# Nanobody design against a Ribonuclease 3 DRBM domain

The target is the DRBM domain of Ribonuclease 3 from Nitratiruptor sp.

Target sequence: DFKTALQEFTQAHYGITPTYKLLGSSGPDHKKEFEVAVLLHEETISTAKGRSKKAAQQEAAKEALKILKA

Starting nanobody, numbered sequentially rather than by an antibody scheme: EVQLVESGGGLVEAGGSLRLSCVASGLTSSLSAMAWFRQVPGQEREFVSHILIRFDATYYADSVKGRFTISRDNAKNAMYLQMNELKPDDTAVYYCAARGRKSVFSPTSDKGYFWGQGTQVTVSS

Here is the predicted structure of the unmutated complex.
Amino acid sequence: DFKTALQEFTQAHYGITPTYKLLGSSGPDHKKEFEVAVLLHEETISTAKGRSKKAAQQEAAKEALKILKA
Amino acid sequence: EVQLVESGGGLVEAGGSLRLSCVASGLTSSLSAMAWFRQVPGQEREFVSHILIRFDATYYADSVKGRFTISRDNAKNAMYLQMNELKPDDTAVYYCAARGRKSVFSPTSDKGYFWGQGTQVTVSS
Repeated sequence: DFKTALQEFTQAHYGITPTYKLLGSSGPDHKKEFEVAVLLHEETISTAKGRSKKAAQQEAAKEALKILKA
Repeated sequence: EVQLVESGGGLVEAGGSLRLSCVASGLTSSLSAMAWFRQVPGQEREFVSHILIRFDATYYADSVKGRFTISRDNAKNAMYLQMNELKPDDTAVYYCAARGRKSVFSPTSDKGYFWGQGTQVTVSS
């Protein structure tokens, strides 16, 4: 679970809990696409899209881990 | 409100090294990231590397990882890109970029940045 891994990483390294912000949705109702940002102290670390808000959050957390752990 | 000035570009043989510099001035205290992007004429700007200032976290595009190193000197408001093992494919205009803390864009996106003028890097075979 990338959201859990991100929280563990940011707590261990920065003492910060990540937050998630819905940036928007697009597409027809039956094929909606959601875009979500991961924030640390109100700074955007990553964004991602998914077919659900939860899927977008998981992808954004995965990308955030790549950026922070590189 | 932020001005960025690049230097250090030039012509170098394949396998060689260059060190790019970028000095930031103006409203620099609220920056969240500084980055390098590059662009070949007729193509979109390509992310190269960034540093997230508050988190002291560096990140690299796969095409340059292991060869390029980004660093920052807080006292001089300067950022550097050490480019080693240069290849002809690294030929491009390199742009210094900086962004504030309220950007909604990913730091690897070319949106939400203030841009320098660019410096040409040419790698001959």

All structures and changes in binding described here are computed predictions, not measurements.

## 1. F55→Y/R101→K

In the starting nanobody, the first parent, F55 in CDR2 packs against the target's Y14, L40 and I45, while R101 in CDR3 forms a salt bridge with target E43. After F55→Y/R101→K, the predicted interface is plausibly as stable as before, and the parent stays. Y55 keeps the ring's packing and adds hydrogen bonds to target H41 and the L40 backbone. K101 still touches E43 but loses the salt bridge, so gain and loss may cancel.

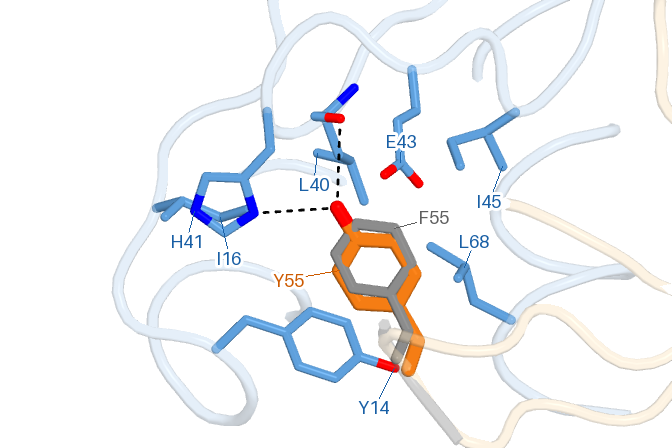
F55→Y beside target Y14, L40, H41 and I45, with the old side chain gray, the new one orange and target residues blue, as in all close-ups. In every panel, a dashed line is a polar contact in that particular model; the text goes by what most predictions agree on, which may be fewer bonds.

## 2. S32→K/T108→Y

The binder's S32 in CDR1 rests against target E43, and T108 in CDR3 only grazes target I67. It would seem that S32→K/T108→Y leaves predicted affinity much lower. The mutant has no reliable pose from which to read contacts. Lysine might complement E43 in charge, but both replacements add considerable bulk, and either could crowd the interface.

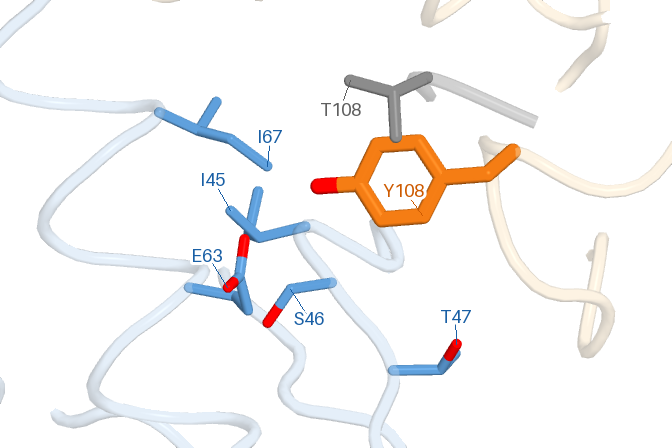
T108→Y with target I45, S46, T47 and I67.

## 3. S32→Q/S106→G

Here S32, the CDR1 neighbor of target E43, changes together with CDR3's S106, which lies against S46 on a target strand. Grafting S32→Q/S106→G onto the parent loosens its modelled grip. The complex cannot be placed with confidence. Glutamine may be too long for position 32, or glycine may cost CDR3 a contact and some rigidity.

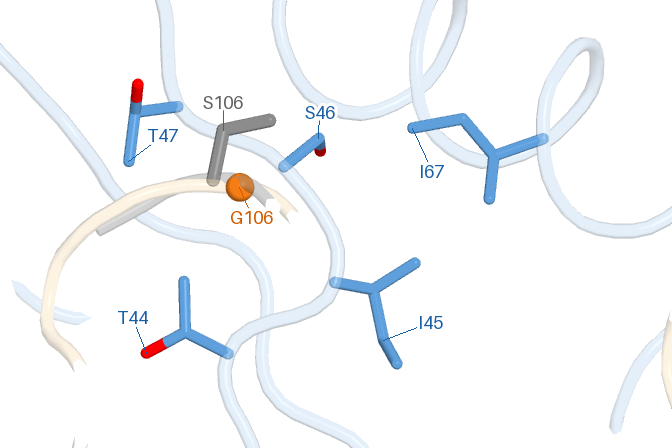
S106→G near target I45, S46 and T47.

## 4. A57→V

A57 in the binder's CDR2 sits against L68 on a target helix. After A57→V, the predicted interface is plausibly less stable, and the parent is kept. No dependable pose emerges to explain why. Valine suits a leucine neighbor chemically, so the difficulty may be fitting its branched side chain into this particular parent.

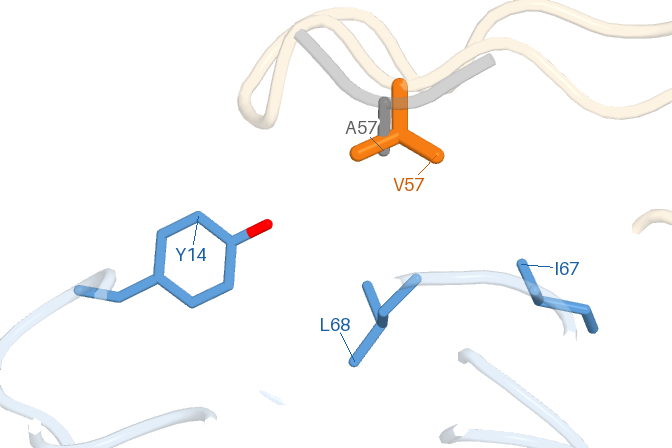
A57→V with target Y14, I67 and L68.

## 5. F55→I/R101→K

The binder again exchanges F55, whose ring meets target Y14, L40 and I45, and R101, the salt-bridge partner of target E43. It would seem that F55→I/R101→K leaves predicted affinity far lower. The binding pose is uncertain, but the comparison is informative: this mutant differs from the first only in having isoleucine rather than tyrosine at 55. The target patch apparently needs the breadth of an aromatic ring, beyond hydrophobicity alone.

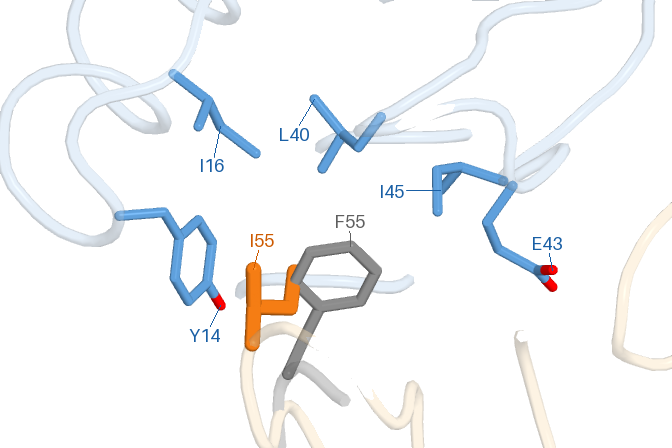
F55→I among target Y14, L40 and I45.

## 6. L52→M/F55→N

Both of these CDR2 residues touch target I45, and F55 also reaches target Y14 and L40. Grafting L52→M/F55→N onto the parent greatly weakens its computed hold. No trustworthy pose results. A small polar asparagine would cover the hydrophobic patch poorly, consistent with a need for a ring at 55, although methionine at 52 may share the blame.

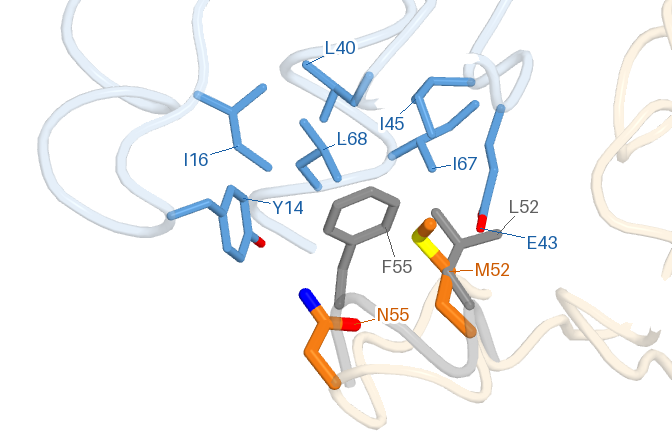
L52→M/F55→N laid onto the parent's pose, near target Y14, L40, I45 and I67.

## 7. A33→V/H50→M/R101→K

In the binder, A33 in CDR1 has no steady target contact, H50 in CDR2 just brushes target I67, and R101 pairs with target E43. After A33→V/H50→M/R101→K, the predicted interface is plausibly far more stable, and this mutant becomes the parent.

M50 now packs against I67, as does the binder's L52, and F55 extends to target L68. V33 has no lasting contact, K101 touches E43 without a salt bridge, and S106 loses its contact with target S46. A flexible, nonpolar methionine should suit I67 better than histidine, making improved packing on the helix a likely explanation. None of the three replacements is tested alone, however.

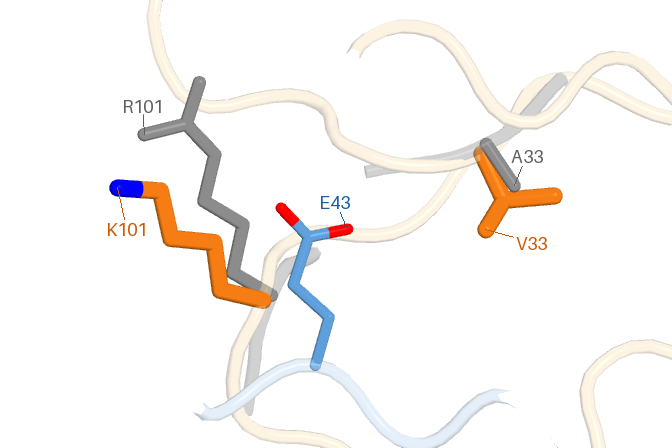
R101→K and A33→V, with target E43.

## 8. L52→G/R54→I

In the new parent's CDR2, L52 packs against target I45 and I67, while R54 lies against H41 in a target loop and hydrogen-bonds to it. It would seem that L52→G/R54→I leaves predicted affinity much lower. The model settles on no convincing pose. Glycine removes the side chain spanning strand and helix, and isoleucine cannot supply arginine's hydrogen bond, so either loss could be responsible.

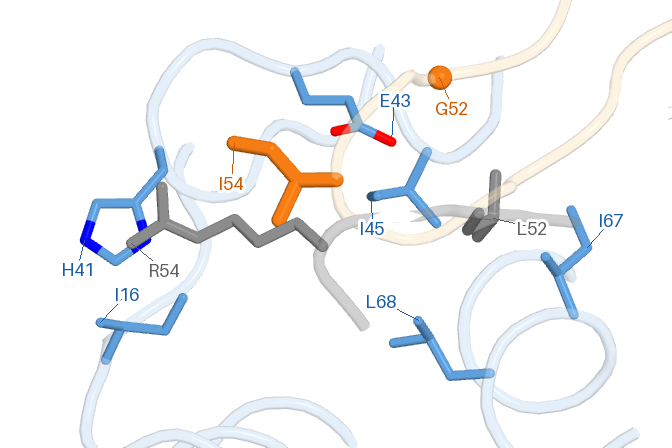
L52→G/R54→I with target H41, E43, I45 and I67.

## 9. A57→V

The binder's A57 still touches target L68, now in a parent carrying V33, M50 and K101. Grafting A57→V onto this parent improves its predicted grip, and the replacement is carried forward. V57 keeps the L68 contact, while the binder's L52 no longer packs on target I67, nor F55 on L68.

Valine may fill the space beside the helix more fully, though the contacts show no clear gain. The same replacement is unfavorable in mutant 4, so its value appears to depend on the three intervening changes, perhaps through how CDR2 sits.

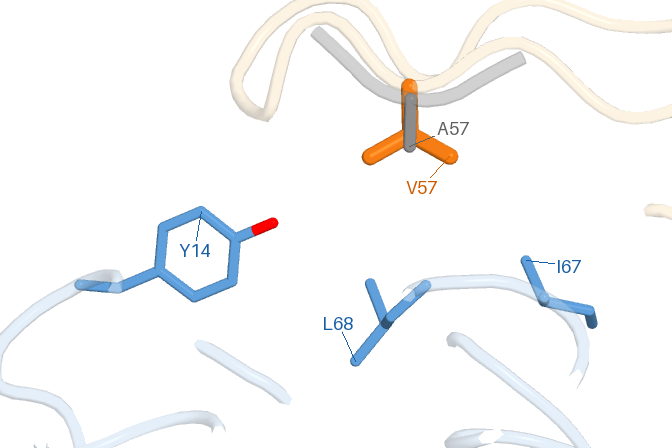
A57→V beside target Y14, I67 and L68.

## 10. D56→G

D56 lies between the binder's F55 and V57 but makes no steady contact with the target. After D56→G, the modelled interface is plausibly as stable as before, so the parent stands. G56 makes no regular contact either, suggesting that neither the side chain nor its charge matters much here.

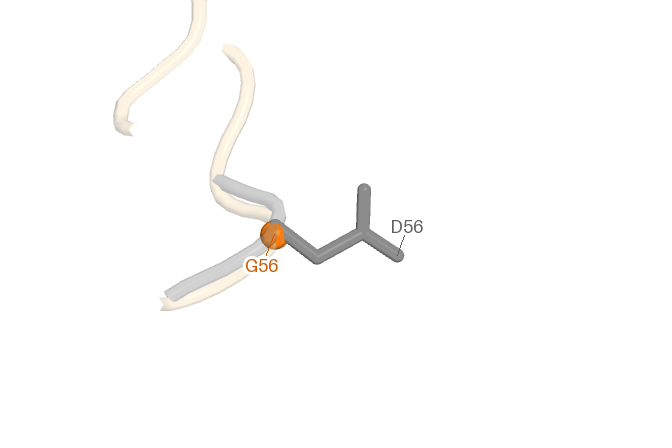
D56→G, with no target residue close enough to draw.

## 11. G100→S

G100 in the binder's CDR3 has no consistent partner on the target. It would seem that G100→S leaves predicted affinity about where it was, and glycine is retained. Serine finds no partner either. The loop apparently accepts a small side chain here without profiting from it.

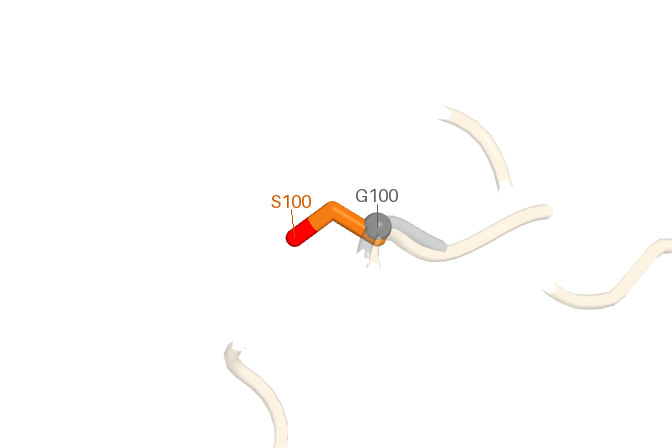
G100→S, with no target residue within drawing range.

## 12. T58→I

The binder's T58 in CDR2 makes only glancing contact with target I67 and A70. Grafting T58→I onto the parent leaves its computed grip essentially unchanged, and the replacement is not kept. I58 merely skims A70. The binder's V57 gains packing on I67 while L52 loses it on target I45, which looks like a redistribution of contact with no net benefit.

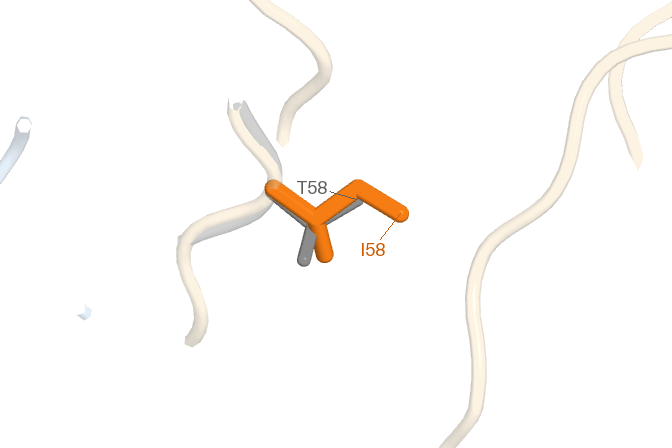
T58→I, with no target residue near enough to show.

## 13. S32→E/Y59→T/K101→D

The binder's S32 and K101 both touch target E43, and Y59 in CDR2 lies across K66, I67 and A70 at the end of the target helix. After S32→E/Y59→T/K101→D, the predicted interface is plausibly far less stable. There is no credible pose to inspect. Acidic side chains at 32 and 101 would be expected to repel E43, and threonine covers much less of the helix than tyrosine, but these effects cannot be separated.

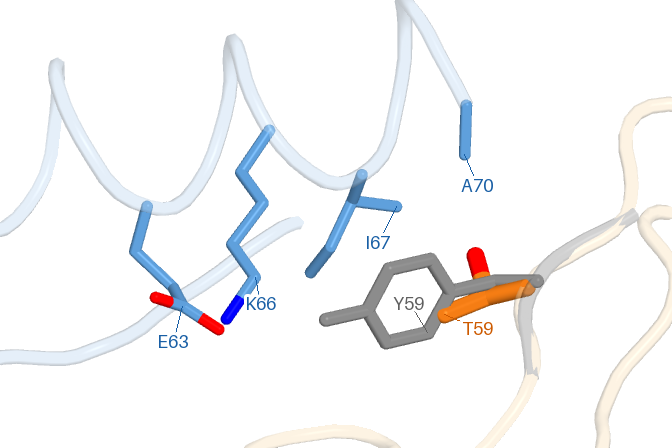
Y59→T laid onto the parent's pose, with target E63, K66, I67 and A70.

## 14. R99→Q/D110→P

In the binder's CDR3, R99 hydrogen-bonds to the backbone of target T44, whereas D110 has no steady target contact. It would seem that R99→Q/D110→P leaves predicted affinity higher, and the mutant takes over as parent. Neither new residue touches the target consistently, so the R99 hydrogen bond is gone, while the binder's V57 gains packing on target I67.

The contacts do not readily explain the improvement. Proline may restrain CDR3 in a useful shape, or glutamine may sit more comfortably than arginine, but neither can be credited individually.

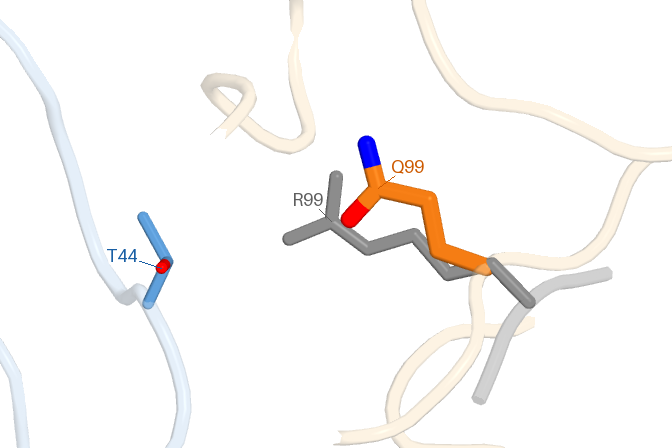
R99→Q near target T44.

## 15. F105→Y

F105 in the binder's CDR3 lightly brushes T44 and T47 on the target strand. Grafting F105→Y onto the parent leaves its modelled grip much the same, so phenylalanine stays. Y105 makes the same marginal contacts, and its hydroxyl seems to find nothing on the target to bond with.

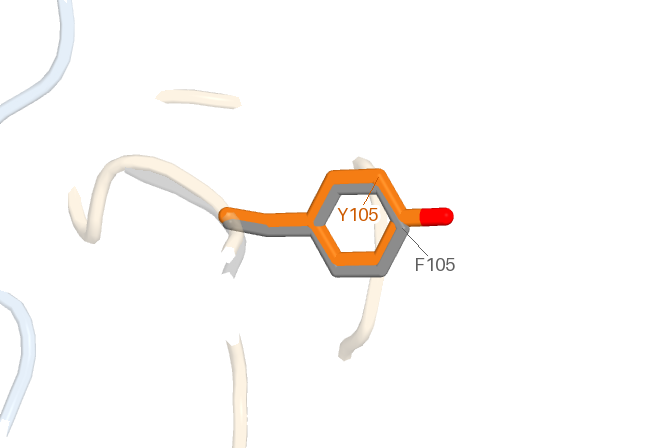
F105→Y, with no target residue close enough to include.

## 16. Y59→E/S106→N/P107→N

The binder's Y59 covers target K66, I67 and A70, while in CDR3, S106 now rests on target T47 and P107 on target I45. After Y59→E/S106→N/P107→N, the predicted interface is plausibly much less stable. Its geometry cannot be determined with confidence. Glutamate could in principle pair with K66, but the mutant gives up both an aromatic ring and a rigid, nonpolar proline, probably weakening the packing on helix and strand alike.

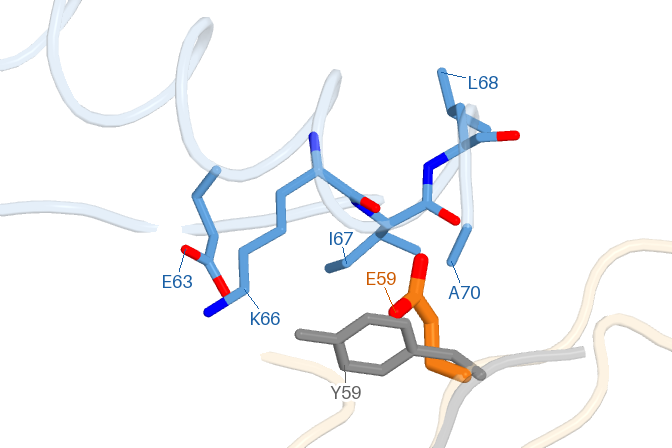
Y59→E laid onto the parent's pose, near target E63, K66, I67 and A70.

## 17. Y59→F/S106→D

These replacements again affect the binder's Y59, against target K66, I67 and A70, and S106, against target T47. It would seem that Y59→F/S106→D leaves predicted affinity far lower, and the parent is retained. F59 keeps tyrosine's packing partners. D106 touches target S46 and T47 and hydrogen-bonds to both the backbone and side chain of T47, while the binder's K101 loses contact with target E43.

These contacts do not account for so large a drop. Shedding water from aspartate may cost more than its hydrogen bonds repay, or the hydroxyl of Y59 may matter.

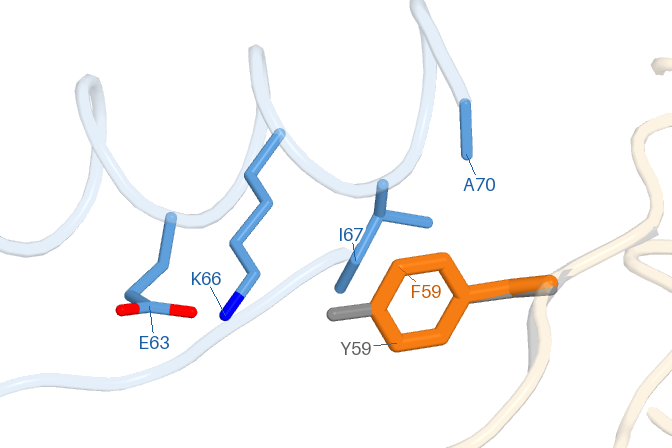
Y59→F with target E63, K66, I67 and A70.

## The final design and what the target wants

The best design overall is mutant 14, carrying A33→V/H50→M/A57→V/R99→Q/R101→K/D110→P. It is predicted to bind far better than the starting nanobody, and its interface is modelled with confidence.

Final sequence: EVQLVESGGGLVEAGGSLRLSCVASGLTSSLSVMAWFRQVPGQEREFVSMILIRFDVTYYADSVKGRFTISRDNAKNAMYLQMNELKPDDTAVYYCAAQGKKSVFSPTSPKGYFWGQGTQVTVSS

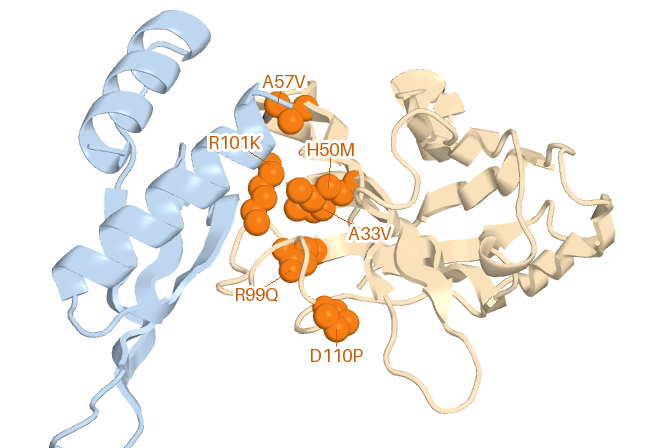
The final complex, with the target pale blue, the binder pale orange and the side chains that differ from the start as orange spheres.

The predictions favor a largely hydrophobic CDR2 spanning the target's strands and helix. Binder position 55 appears to need an aromatic ring, phenylalanine or tyrosine, against target Y14, L40 and I45. L52 also packs on I45, while M50, V57 and Y59 cover the target from K66 to A70. Valine at 57 helps only in the parent that already has V33, M50 and K101.

Around target E43, the favored binder residues are a small S32 and basic R54 and K101, with R54 supplying the salt bridge in the final design and also touching target H41. CDR3 follows the target strand: the backbone of S103 hydrogen-bonds to T44, S106 packs on T47 and P107 on I45, while V104 reaches target L23. The conservative or peripheral replacements at binder positions 56, 58, 100 and 105 make little predicted difference.

The predictions argue against losing the ring at binder position 55. Less firmly, because the replacements come in combinations, they discourage larger side chains at 32, acidic ones facing target E43, and changes to the binder's L52, R54, Y59, S106 or P107. They favor preserving well-fitted nonpolar packing, and added hydrogen bonds do not reliably raise predicted affinity.